Q: The site centres on a loop arginine of the target, a phenylacetic acid degradation protein from Hyphomonadaceae. The binder is an antibody Fv with heavy (HC) and light (LC) chains, each numbered sequentially.

Target: MTAMTARVRFDGRQEFANPAGYVQGGFLSAMLDDTMGMLAAVKMKGRAMPSTIDLHTTFVRPVRVGEIEVAARIRNVGRQIIFADAVLFDKRGKEAARSLASLAINPMKAPAK

Starting design: VH: QVQLKQSDAELVKPGASVKISCKASGYSFDDQVIHWVKQKPEQGLDWIGYINVSYGYIKYNEKFKDKVTLTADKSSSTASMHLNSLTSEDSAVYFCKRYEDDVGYWGQGTTLTVSS VL: DILMTQSHKFMSTSVGDRVSITCKASQDIDDDLAWYQQKPGRSPKVLIYSASKRHTGVPDRFTGSGSGTDFTLTISNVQSEDLTDYFCQQDYVLPQTFGVGTKLELK

How is that arginine held?

A: Target Arg92 forms salt bridges with HC Asp102 and LC Asp91, while HC His35, Tyr50 and Tyr99 surround it. Every structure here, and every gain, loss or tie, is a computed estimate rather than a measurement.

Q: What does the substitution LC Leu94→Asn do?

A: It is predicted to be helpful and is carried forward. Leucine, in CDR-L3, rests against target Glu67 and hydrogen-bonds to it through the backbone. Asparagine keeps this and adds hydrogen bonds to Glu67 and the target Lys91 backbone, so an amide seems to suit these polar surroundings.

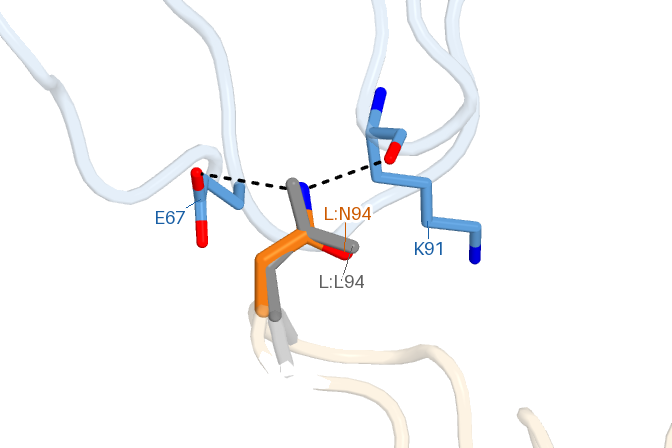
LC Leu94→Asn beside Glu67 and Lys91, with the old side chain gray, the new one orange and target residues blue. Here and below, any dashes link polar atoms that lie close in one sampled model; the text counts only contacts that most of the models share.

Q: And HC Tyr50→Arg with LC Asn94→Arg?

A: This candidate ranks worse than the best design so far. Both arginines reach the target Lys91 backbone, and LC Arg94 pairs with target Glu67, but HC Tyr57 loses its hydrogen bonds to target Arg7 and Glu69. Added positive charge near target Lys91 and Arg92 may be unwelcome.

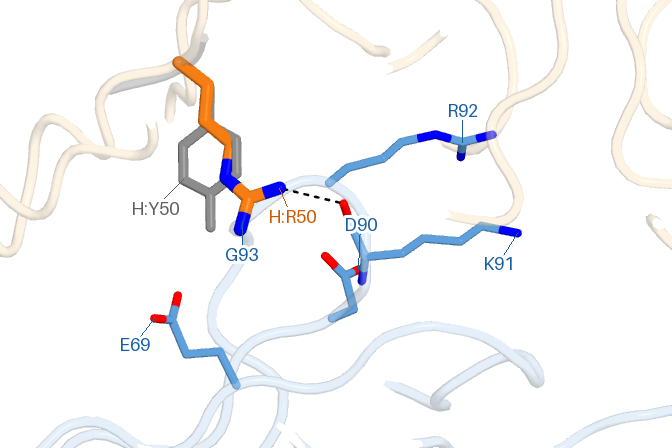
HC Tyr50→Arg with target Glu69, Lys91, Arg92 and Gly93.

Q: What about HC Tyr50→His with HC Tyr99→Ile?

A: The pair is expected to reduce affinity. In CDR-H2, histidine keeps tyrosine's contact with target Gly93 but misses Arg92. In CDR-H3, isoleucine still meets target Arg92, but the backbone hydrogen bond to Lys94 disappears. HC Tyr57 again loses its hydrogen bonds. Neither substitution can be singled out.

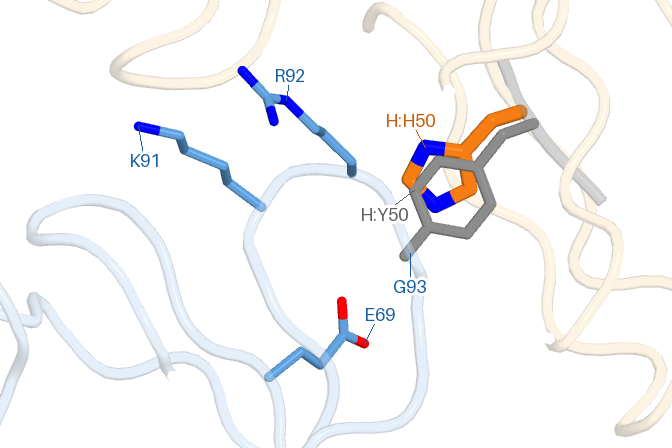
HC Tyr50→His near target Lys91, Arg92 and Gly93.

Q: How does HC Asn52→His fare?

A: It ranks far worse. This CDR-H2 asparagine hydrogen-bonds to the backbone of target Gly93. With histidine, the complex cannot be modelled reliably, so its contacts are unknown. Perhaps the ring is too bulky this close to the loop.

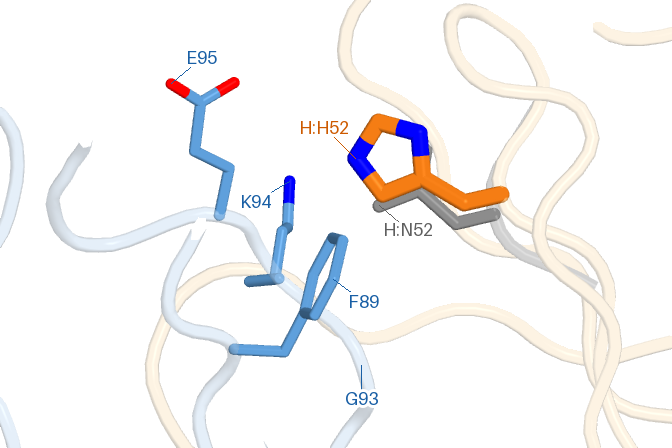
HC Asn52→His near target Phe89, Gly93, Lys94 and Glu95.

Q: Suppose HC Lys59→Phe comes with LC Tyr92→Phe?

A: That is predicted to be harmful. The CDR-H2 lysine bridges target Glu67 and Glu69, whereas uncharged phenylalanine merely leans on Glu69. LC Phe92, in CDR-L3, loses tyrosine's hydrogen bond to target Asp11 and its contact with Val65. The lost salt bridges are a plausible cause, though not isolated.

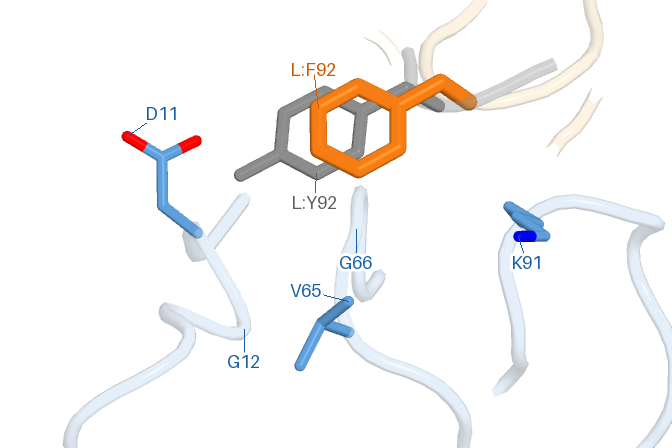
LC Tyr92→Phe with target Asp11, Val65 and Gly66.

Q: What comes of LC Val93→Thr?

A: It is predicted to be harmless, with no clear gain, so valine stays. Valine touches target Glu67, and the similarly sized threonine hydrogen-bonds to Glu67 and Arg9. Those bonds may only repay the cost of shedding water.

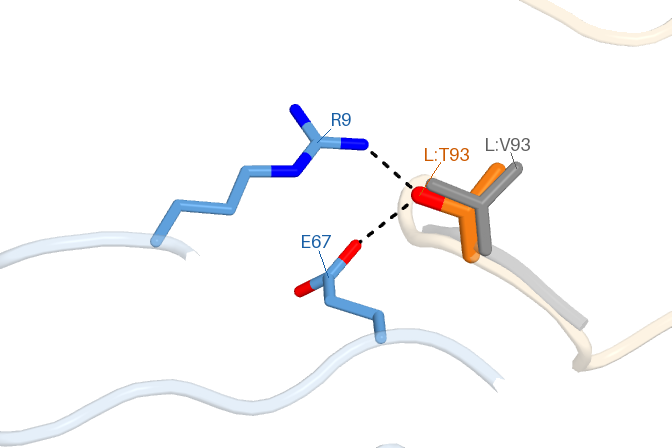
LC Val93→Thr beside target Arg9 and Glu67.

Q: And HC Ile58→Val with LC Tyr92→His?

A: The candidate ranks better and becomes the best design so far. HC Val58 preserves the backbone hydrogen bond to target Arg7. LC His92 retains contact with target Val65 and the backbone pairing with Glu67, while giving up the Asp11 bond. That bond appears dispensable, but the contacts do not explain the gain.

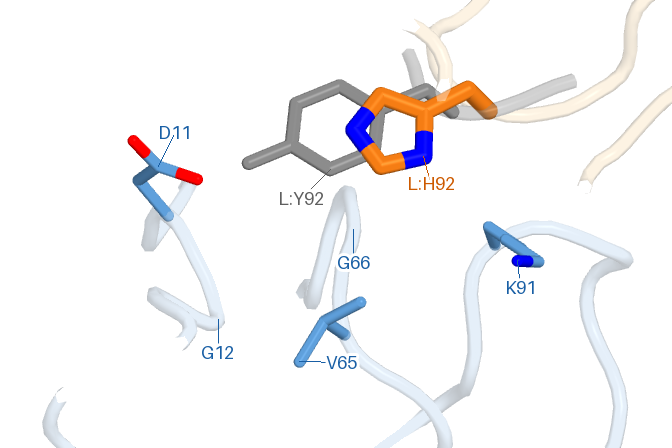
LC Tyr92→His with target Asp11, Val65 and Gly66.

Q: What happens with HC Ser28→Thr, Phe29→Tyr and Tyr55→Lys, plus LC Asp30→Ser?

A: Together they are expected to enhance affinity, and all are kept. In CDR-H2, Lys55 turns tyrosine's hydrogen bond with target Glu95 into a salt bridge and still touches Phe89, although it leaves Val87 and sits near the like-charged Arg98. HC Asp30 gains a salt bridge to target Arg61.

HC positions 28 and 29 stay off the target, and LC Ser30 only grazes target Val65, which aspartate rested against. The new charge pairs may help, but credit belongs to the group.

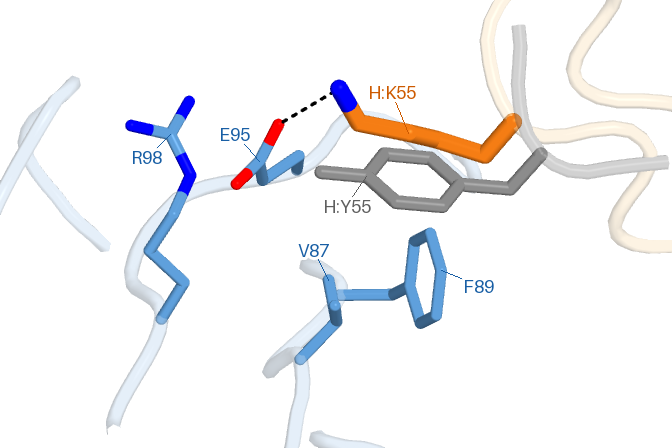
HC Tyr55→Lys among target Val87, Phe89, Glu95 and Arg98.

Q: Does HC Val53→Ile matter?

A: It ranks about level with the best design so far. Neither side chain at this CDR-H2 position makes lasting contact with the target, which probably explains the tie.

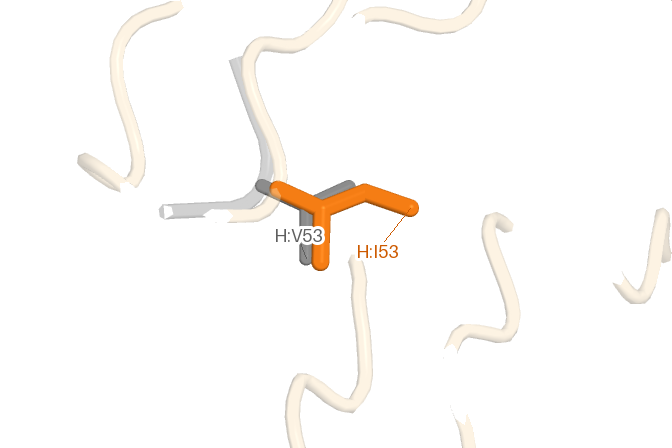
HC Val53→Ile, with no target residue close enough to draw.

Q: And HC Val53→Ile together with LC Val93→Gln?

A: No real change in affinity is expected. HC Ile53 remains clear of the target, and glutamine, like valine in this design, only brushes target Arg9 and Glu67.

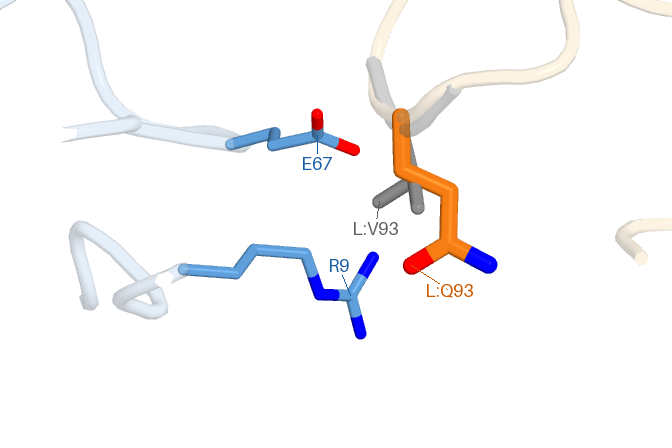
LC Val93→Gln near target Arg9 and Glu67.

Q: What if HC Val53→Ile accompanies HC Ser54→Asp?

A: This pairing is predicted to be harmless, without being an improvement. Neither position engages the target before or after, so the new negative charge has no partner there.

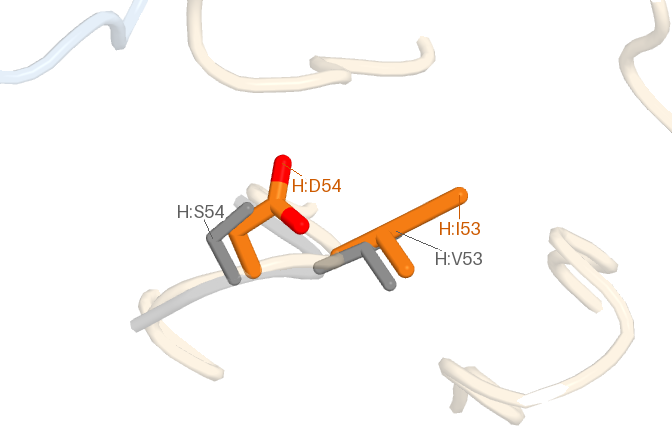
HC Val53→Ile and Ser54→Asp, with no target residue near enough to show.

Q: How about LC Val93→Gln alone?

A: The ranking hardly moves. Despite its longer reach, the amide gains no firm hold on target Arg9 or Glu67. None of these neutral substitutions is carried forward.

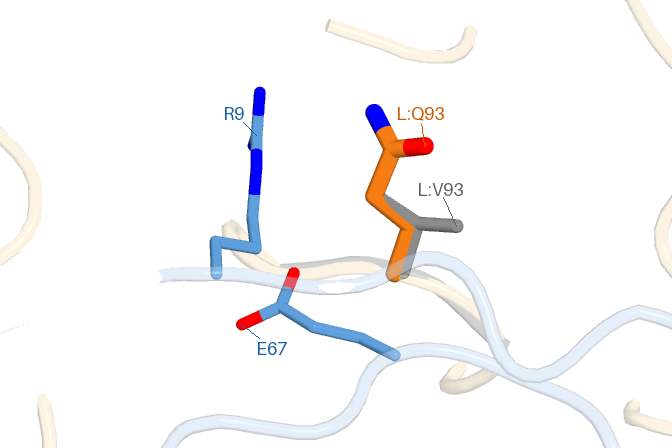
LC Val93→Gln alongside target Arg9 and Glu67.

Q: What of HC Tyr57→Val with LC Ser30→Asp, Asp91→Glu and Asn94→Ala?

A: A large drop in affinity is predicted. HC Tyr57, in CDR-H2, lies across target Arg7, Glu69, Ala71 and Phe89 and hydrogen-bonds to Glu69; valine reaches only Phe89. LC Ala94 keeps just the backbone bond to target Glu67. LC Glu91 preserves the salt bridge to target Arg92, and LC Asp30 regains target Val65, so the shortened side chains at 57 and 94 are the likelier causes.

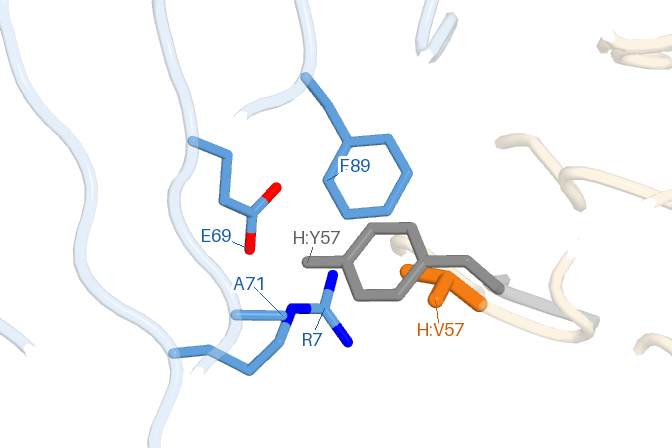
HC Tyr57→Val facing target Arg7, Glu69, Ala71 and Phe89.

Q: And HC Tyr57→Asp?

A: It ranks worse. Aspartate forms a salt bridge with target Arg7 and touches Phe89, but abandons Glu69 and Ala71. Nearby, HC Val58 loses its bond to target Arg7, and HC Lys55 parts from target Phe89. A charge pair apparently cannot replace the ring's broad coverage.

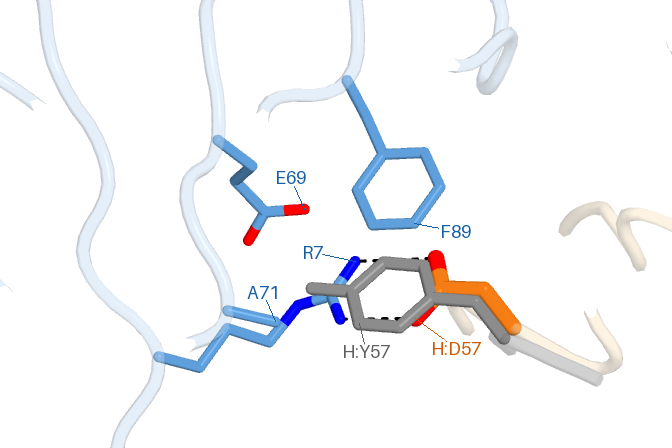
HC Tyr57→Asp with target Arg7, Glu69, Ala71 and Phe89.

Q: How does a candidate with HC Asp31→Glu, Tyr50→Pro, Tyr57→Phe and Asp102→Gln do?

A: It is predicted to be very harmful. Pro50 and Gln102 scarcely reach target Arg92, removing an aromatic contact and a salt bridge. Phe57 still covers much of its patch but lacks the hydroxyl that bonds to target Glu69. Glu31 behaves like aspartate, bonding to the target Glu95 backbone. A looser hold on Arg92 may matter most, but the effects cannot be separated.

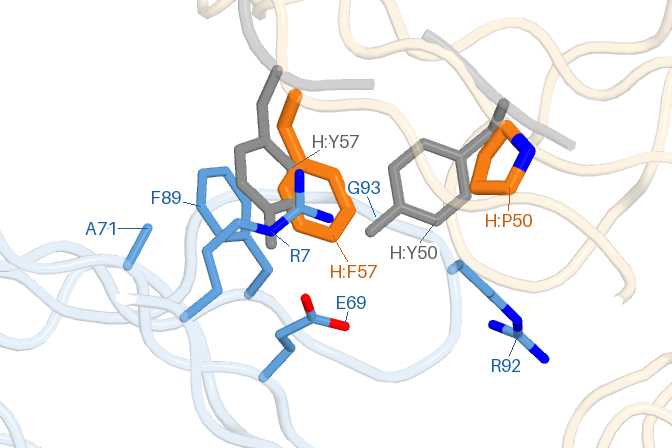
HC Tyr57→Phe and Tyr50→Pro with target Arg7, Glu69, Phe89, Arg92 and Gly93.

Q: What does the reversal LC Asn94→Leu do?

A: It is expected to reduce affinity sharply. Leucine keeps the backbone bond and side-chain contact with target Glu67, but cannot make the amide's hydrogen bonds to Glu67 and the Lys91 backbone. HC Lys59 also loses its salt bridge to target Glu67, suggesting that asparagine supports a polar network spanning both antibody chains.

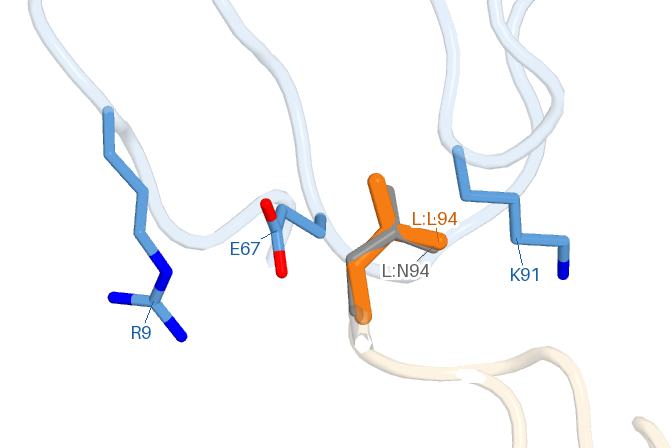
LC Asn94→Leu near target Arg9, Glu67 and Lys91.

Q: And HC Tyr57→Gly?

A: Glycine ranks worse. Without a side chain, the position leaves target Arg7, Glu69, Ala71 and Phe89 uncovered. As with aspartate, HC Lys55 loses target Phe89 and HC Val58 loses target Arg7, so the tyrosine may also steady its neighbours.

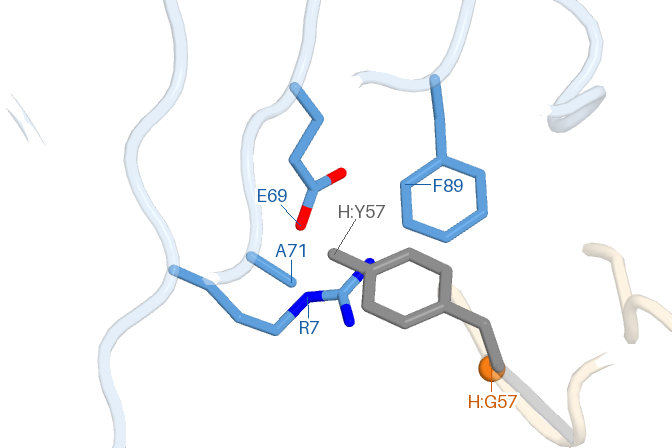
HC Tyr57→Gly opposite target Arg7, Glu69, Ala71 and Phe89.

Q: Which design is best overall?

A: The one combining HC Ser28→Thr, Phe29→Tyr, Tyr55→Lys and Ile58→Val with LC Asp30→Ser, Tyr92→His and Leu94→Asn. It ranks far better than the start, and its interface is predicted with confidence.

Final design: VH: QVQLKQSDAELVKPGASVKISCKASGYTYDDQVIHWVKQKPEQGLDWIGYINVSKGYVKYNEKFKDKVTLTADKSSSTASMHLNSLTSEDSAVYFCKRYEDDVGYWGQGTTLTVSS VL: DILMTQSHKFMSTSVGDRVSITCKASQDISDDLAWYQQKPGRSPKVLIYSASKRHTGVPDRFTGSGSGTDFTLTISNVQSEDLTDYFCQQDHVNPQTFGVGTKLELK

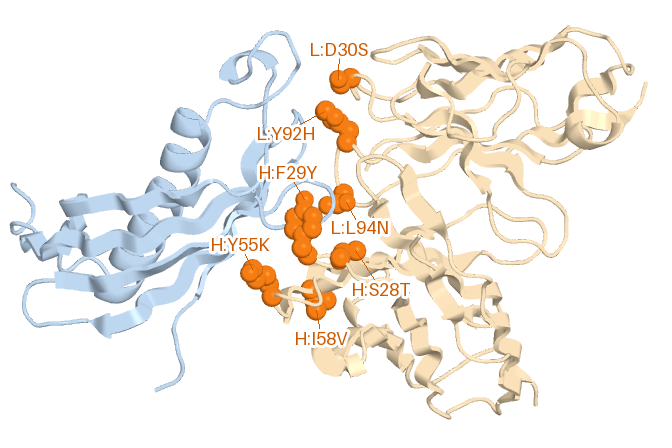
The whole final complex, target pale blue and binder pale orange, with side chains that differ from the start as orange spheres.

Q: What does this target want from a binder?

A: The predictions favor compact amides at LC 94, between target Glu67 and Lys91, and at HC 52, against the target Gly93 backbone, along with tyrosine at HC 57 across the target's strands. Single substitutions support these choices.

On less direct evidence, they favor enclosing target Arg92 with acidic side chains at HC 102 and LC 91 and rings at HC 35, 50 and 99. Lysines at HC 55 and 59 meet target Glu95, Glu67 and Glu69, while aspartates at HC 30, LC 31 and LC 32 pair with target Arg61, Arg64 and Lys91, respectively. HC 53, HC 54 and LC 93 tolerate the substitutions tried but offer no gain.

The predictions argue against leucine at LC 94, histidine at HC 52 and small side chains at HC 57, and more tentatively against adding arginines beside the target's basic loop or removing the charges at HC 59 and 102.